Substitutions in a nanobody modelled against a YbaB/EbfC family protein

The target was a bacterial DNA-binding protein of the YbaB/EbfC family. The modelled site spanned helical surfaces, a short loop and the C-terminal tail. All structures and binding changes described here came from computational prediction, and none was measured.

Target sequence: MKMFGNLKQIMEAKAKIDKMQKELKNTRIEESGMDGKIKVIVNGTGEVIDIKLSEEIFKVQDIKKIEKTIVNLINSAQKKAQQQSLQKMQELLKDLPPEVRKQLGI

Starting nanobody (VHH) sequence: EVQLVESGGGVVQPGGSLRLSCVASRIGFQYQPMAWYRQTPGNQRDWLATIIPQMPDNYADSVKGRFTVSRDNAKNTVYLQMNSLRPEDTALYYCRDALYDYWGQGTLVTVSS

Numbering is sequential along each chain and follows no antibody scheme. Target residues are identified as such, and all others belong to the nanobody.

In the starting model, the first complementarity-determining region (CDR1) lay along the helix spanning target Asn75 to Leu86. CDR2 and neighbouring framework residues continued from that helix to the tail, while CDR3 reached target Gln21, Gly44, Thr45, Ser85 and Met89. Each variant was built from and compared with the reference, meaning the best design so far, initially the starting nanobody.

(1) Under Gly28Lys and Leu99Tyr, predicted binding was far worse. In CDR3, Leu99 had rested against target Ser85 and Met89 and made a backbone hydrogen bond to target Gln21. Tyrosine reached target Met20 and bonded to the backbone of target Ser85 and Met89, but lost the original bond. In CDR1, Lys28 and Gln32 gained hydrogen bonds to target Gln82, while Ile27 lost its contacts and Tyr31 left target Leu86. The new bonds may have cost CDR1 its fit.

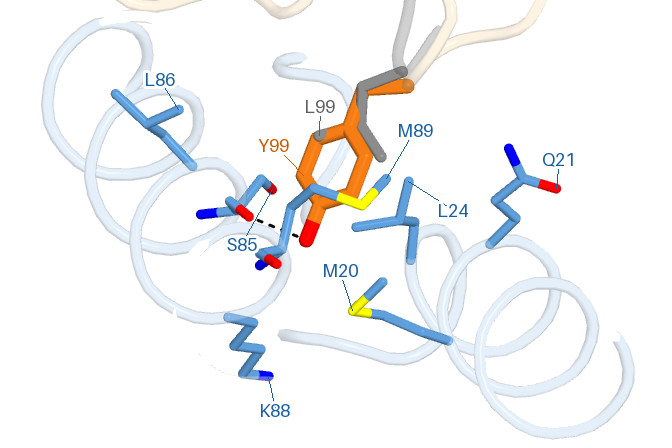
Leu99Tyr near target Met20, Gln21, Ser85 and Met89, with the old side chain gray, the new one orange and target residues blue. Throughout, dashed lines are the polar contacts of just the one model drawn; the discussion ignores those that don't recur across predictions.

(2) Taken together, Pro56Phe and Leu99Phe appeared to disfavor predicted binding strongly. In CDR2, Phe56 exchanged a backbone hydrogen bond to target Arg101 for packing against it. Phe99 gained target Met20 and Leu24 but lost target Ser85. As with tyrosine, a rigid ring may have fitted poorly here, although neither ring was tested alone.

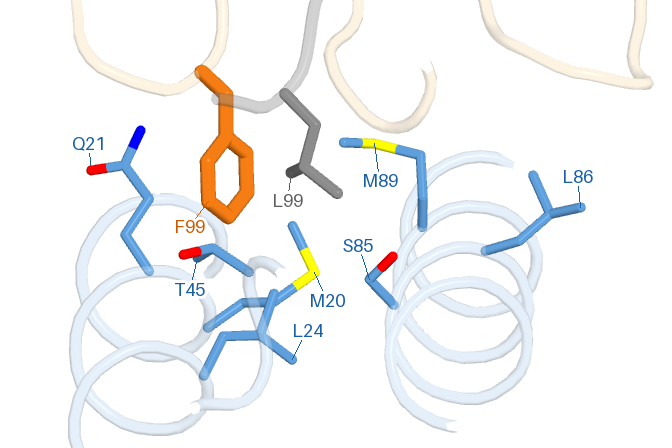
Leu99Phe among target Met20, Leu24, Ser85 and Met89.

(3) According to the prediction, the Ile52Thr and Asn58Gly variant bound far worse than the reference. In CDR2, Ile52 had lain at the edge of a largely hydrophobic surface including target Leu86, Met89 and Leu93. Asn58 had packed against target Ile106, the terminal residue, and hydrogen-bonded to its backbone. The variant could not be placed reliably, so its contacts were unknown.

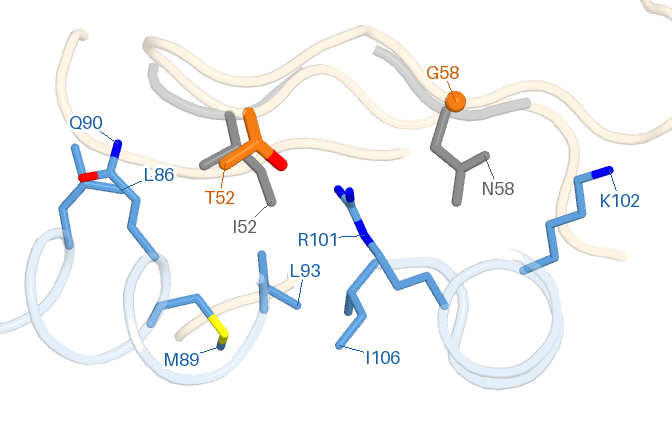
Ile52Thr and Asn58Gly beside target Met89, Leu93, Arg101 and Ile106.

(4) With Arg26Lys and Asn58Trp, modelled binding was much weaker. Lys26 in CDR1 did not retain the arginine's contact with target Gln82. Trp58 lay against target Arg101, Lys102 and Ile106 but lacked the asparagine's hydrogen bond, and the bonds from Trp47 to target Gly105 and from Pro56 to target Arg101 also disappeared. Broader packing apparently did not compensate for these losses.

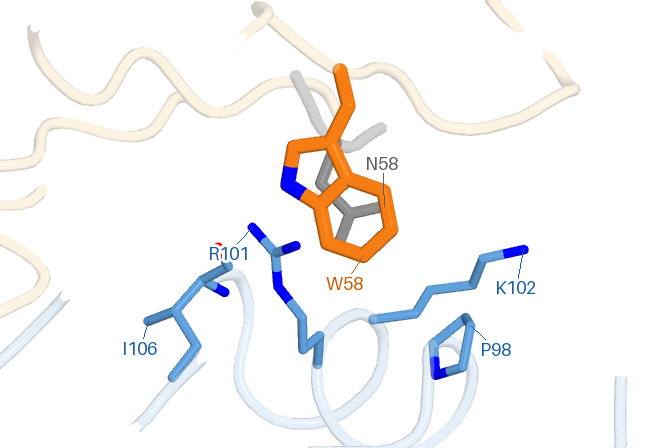
Asn58Trp beside target Pro98, Arg101, Lys102 and Ile106.

(5) As a pair, Ile27Met and Asn58Lys were predicted to disfavor binding heavily. Ile27 in CDR1 had touched target Asn75 and made a backbone hydrogen bond to target Gln82, while Asn58 had held the tail. No dependable arrangement of the complex emerged. Repulsion between Lys58 and target Arg101 and Lys102 was one possible contributor.

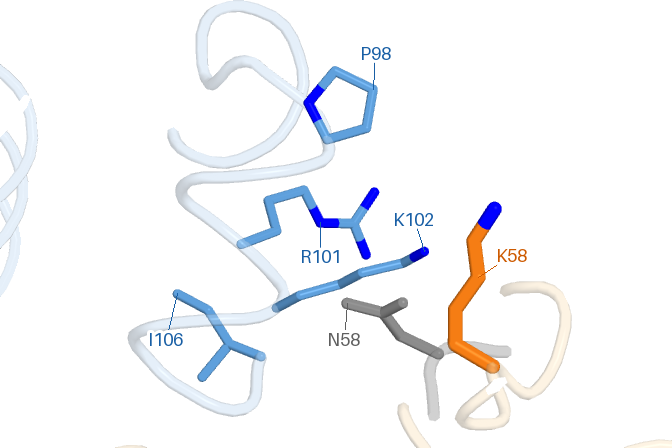
Asn58Lys with target Arg101, Lys102 and Ile106.

(6) The Thr50Leu and Asn58Ile variant was predicted to bind far worse than the reference. Thr50 and Asn58, both in CDR2, had hydrogen-bonded to the backbone of target Gly105 and Ile106, respectively. Aliphatic side chains cannot make such bonds, which may explain the result, but the variant's placement was too uncertain to confirm this.

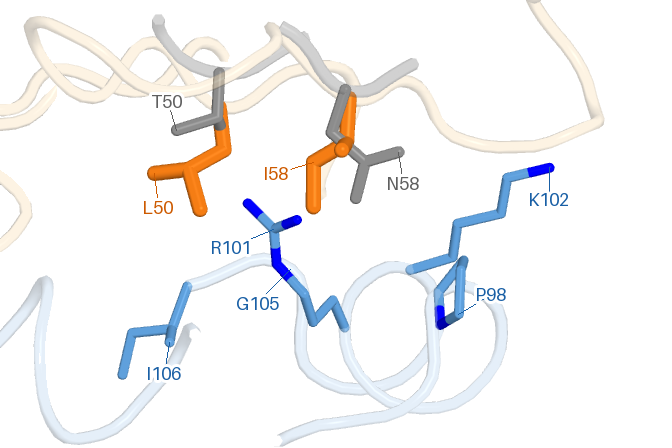
Thr50Leu and Asn58Ile near target Lys102, Gly105 and Ile106.

(7) Under Pro53Gly and Asn58Ser, computed binding was worse. Pro53 in CDR2 had rested on target Leu86 and made a backbone hydrogen bond to target Gln90. Neither new residue kept a consistent contact, Pro33 left target Met89, and Trp47 and Pro56 lost their hydrogen bonds, although Arg26 gained target Gly46. Flexible glycine and the shorter serine may together have loosened CDR2.

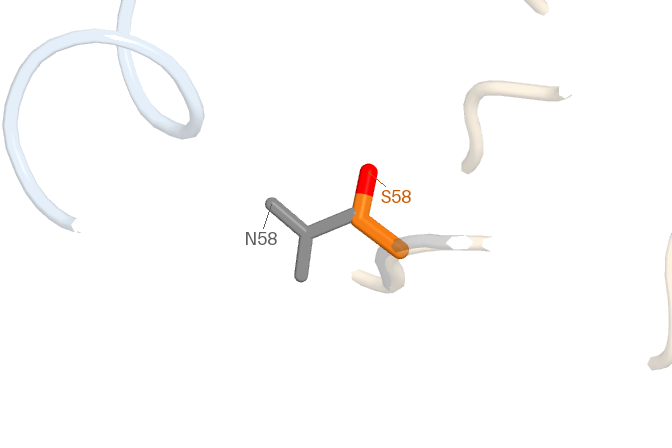
Asn58Ser, with the earlier nanobody superimposed on the new pose.

(8) In combination, Thr50Phe and Ile52Val appeared to weaken predicted binding greatly. Val52 settled against target Leu93, and Phe50 still touched target Ile106. However, the hydrogen bond from position 50 to target Gly105 was gone, as were the Pro56 bond and the packing of Asn58 against the tail. A bulky ring without a hydroxyl may have suited this exposed target backbone poorly.

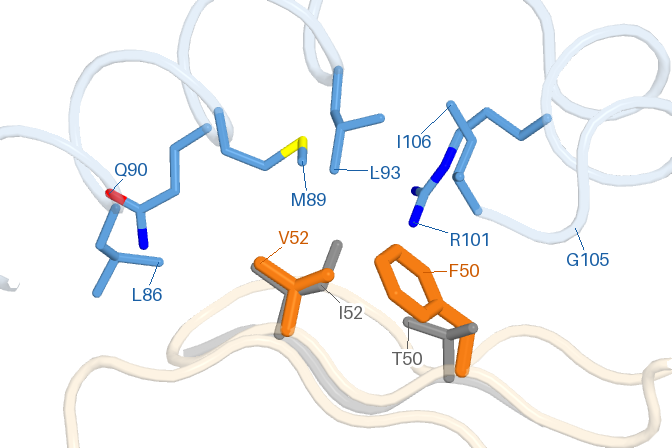
Thr50Phe and Ile52Val near target Leu93, Gly105 and Ile106.

(9) According to the prediction, the Tyr31Ile and Thr50Tyr variant bound much less well than the reference. Tyr31 in CDR1 had covered target Lys79, Gln82, Gln83 and Leu86 and hydrogen-bonded to target Gln83. No trustworthy pose was obtained. Removing a broad ring from the helix while adding one beside the tail may have disturbed both regions.

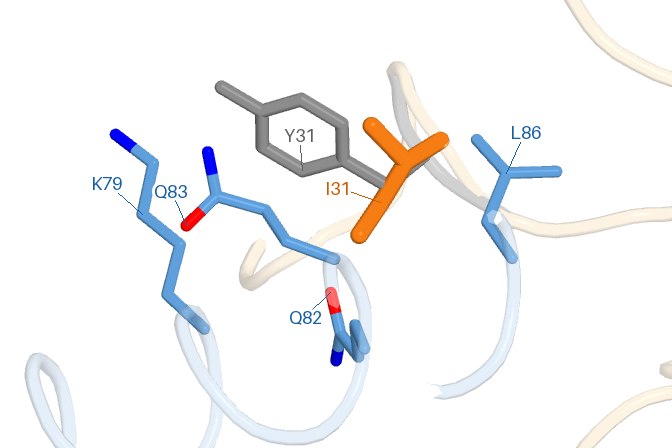
Tyr31Ile near target Lys79, Gln82, Gln83 and Leu86, with the variant superimposed on the earlier design's pose.

(10) Under Leu99Met and Tyr100Asn, predicted binding was essentially unaffected, and the starting design remained the reference. Met99 preserved the leucine's contacts and added target Met20. Tyr100 had packed against target Thr45 and hydrogen-bonded to target Ser85 and the backbone of target Gly44, whereas Asn100 only grazed target Thr45. A gain at one position may have offset a loss at the other, or both effects may have been small.

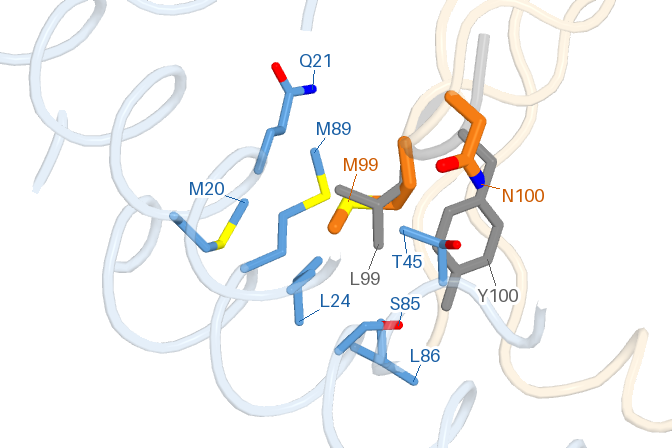
Leu99Met and Tyr100Asn among target Met20, Thr45, Ser85 and Met89.

(11) Taken together, Tyr31Ser and Asn58Asp were strongly unfavorable for modelled binding. The new contacts could not be assigned with confidence. Serine was probably too small to cover the helical surface beneath Tyr31, and aspartate lacks the amide donor that Asn58 may have offered to the backbone of target Ile106.

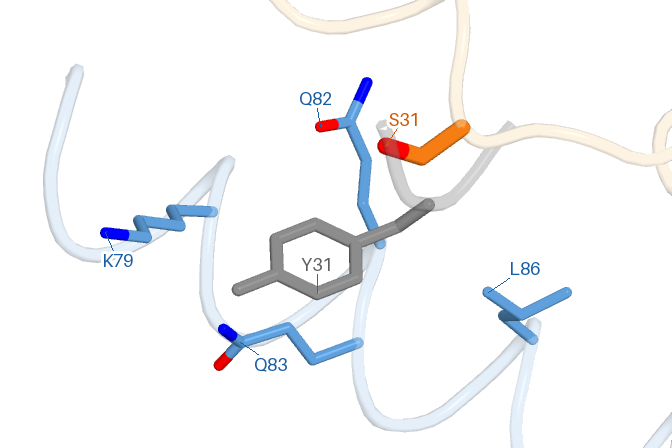
Tyr31Ser beside target Lys79, Gln82, Gln83 and Leu86.

(12) The Asn58Asp and Tyr100Thr variant was computed to bind far worse than the reference. It replaced hydrogen-bonding residues at both the target's tail and its short loop, and gave no reliable pose. Although target Arg101 and Lys102 had been near position 58, neither variant with aspartate there suggested a benefit from the opposite charge.

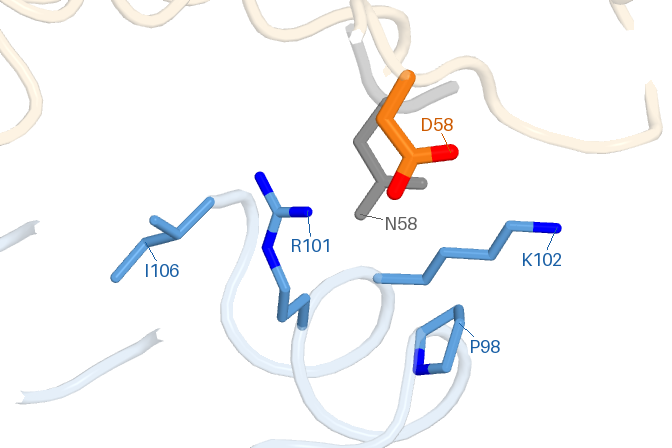
Asn58Asp with target Pro98, Arg101, Lys102 and Ile106.

(13) Under Met34Ile and Leu99Met, predicted binding was better, and this variant became the reference. Met99 again added target Met20 while keeping the leucine's contacts, consistent with a flexible, nonpolar chain fitting between target methionines. Position 34 in CDR1 made no persistent target contact before or after, so any contribution from it was presumably indirect. The Pro56 bond to target Arg101 and the packing of Asp61 against target Lys102 were lost, suggesting that neither was essential.

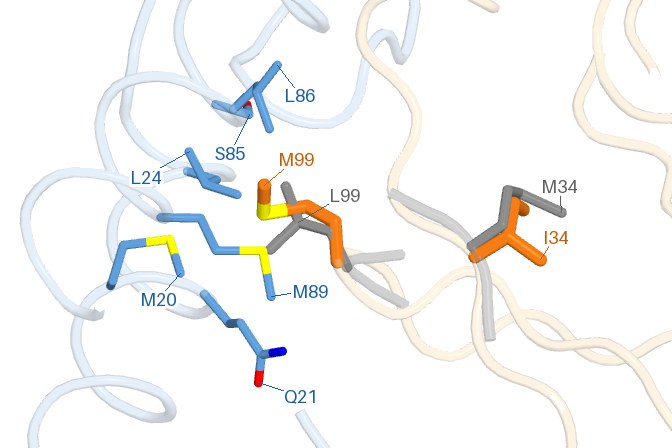
Met34Ile and Leu99Met, shown with target Met20, Gln21, Ser85 and Met89.

(14) Added as a pair, Gln30Glu and Pro33Ile appeared to favor predicted binding, and both were carried into the reference. In CDR1, Gln30 had only brushed target Lys79, whereas the negatively charged Glu30 formed a salt bridge with it. Ile33 kept the proline's contact with target Met89 and extended the hydrophobic packing to target Leu86. Ile52 also engaged target Ile106, and the Ala98 backbone bonded to target Gln21. Either substitution, or both, could have produced the gain.

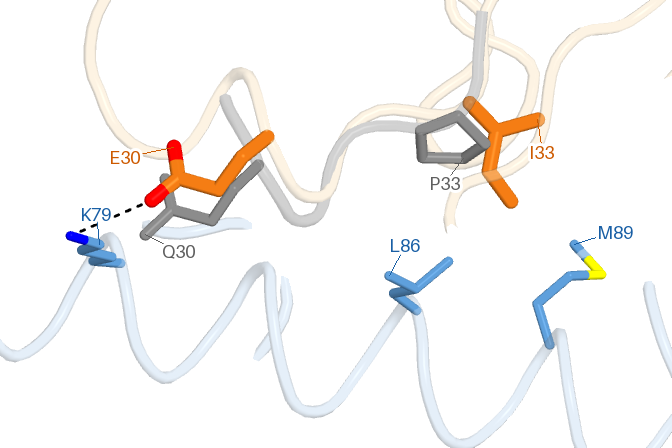
Gln30Glu and Pro33Ile beside target Lys79, Leu86 and Met89.

(15) According to the prediction, the Tyr31Asn and Asn58Phe variant bound far worse than the updated reference. Asn31 kept part of the tyrosine's footprint but lost target Lys79. Asn58 had made only marginal contact in this reference, whereas Phe58 lay against target Arg101, Lys102 and Ile106. Ile27, Ile52 and Met99 lost their packing with target Asn75, Ile106 and Met20, respectively, suggesting a shift across the whole interface.

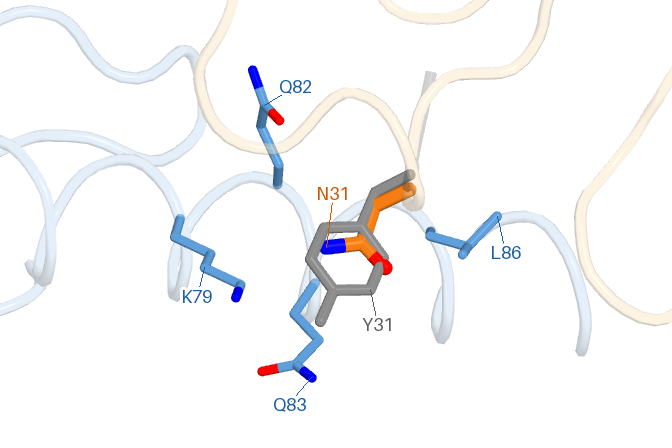
Tyr31Asn with target Lys79, Gln82, Gln83 and Leu86.

(16) With Ile33Ala and Tyr59Leu, modelled binding was worse. Alanine gave up target Leu86 and scarcely reached target Met89, while position 59 in CDR2 stayed at the fringe of target Lys102. Ile52 moved from target Ile106 to target Met89, CDR3 lost its backbone bonds to target Gln21, and Lys64 approached the like-charged target Lys102. Reduced packing at position 33 seemed the likelier cause, though it was not isolated.

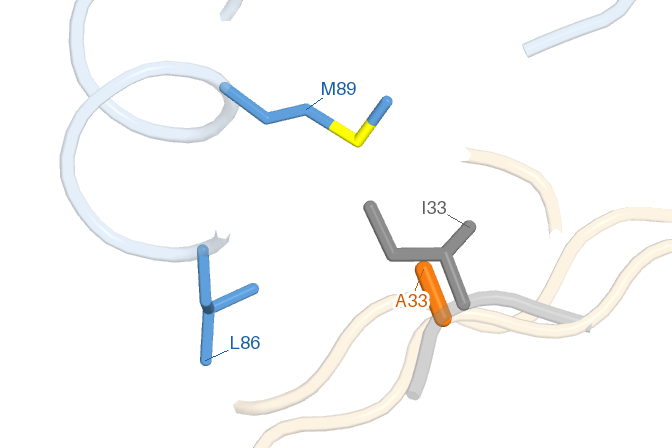
Ile33Ala beside target Leu86 and Met89.

The best design overall was variant 14, which carried Gln30Glu, Pro33Ile, Met34Ile and Leu99Met. It was predicted to bind far better than the starting nanobody, and its interface was modelled with confidence.

Final sequence: EVQLVESGGGVVQPGGSLRLSCVASRIGFEYQIIAWYRQTPGNQRDWLATIIPQMPDNYADSVKGRFTVSRDNAKNTVYLQMNSLRPEDTALYYCRDAMYDYWGQGTLVTVSS

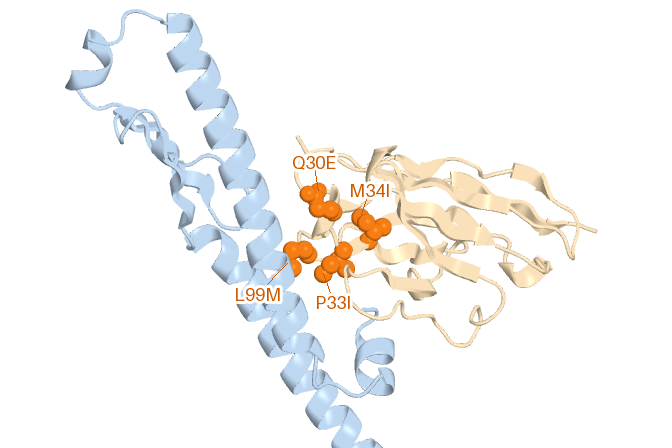
The final complex, with the target pale blue, the nanobody pale orange and side chains that differ from the start as orange spheres.

Because every variant carried two substitutions, the preferences of individual positions remained inferences. Along the target helix, the predictions favored an acidic residue at position 30 facing target Lys79, a broad aromatic tyrosine at 31, and a substantial aliphatic side chain at 33 against target Leu86 and Met89. Ile27, Pro53 and Met55 extended this surface. In CDR3, they favored flexible, nonpolar methionine at 99, packed among target Met20, Leu24, Ser85 and Met89, with the loop backbone bonded to target Gln21. Tyr100 linked the target's short loop to that helix, although asparagine was tolerated there alongside Met99.

Near the tail, the favored design retained Trp47 and the small, polar Thr50 bonded to the backbone of target Gly105, nonpolar Ile52 against target Ile106, and acidic Asp61 paired with target Lys102. Every variant replacing Asn58 fared worse, although its slight contact in the final model did not explain why. The predictions also argued against aromatic rings at 99, larger side chains at 50, smaller ones at 31 or 33, and glycine at 53, and against gaining local contacts at the expense of the fit elsewhere.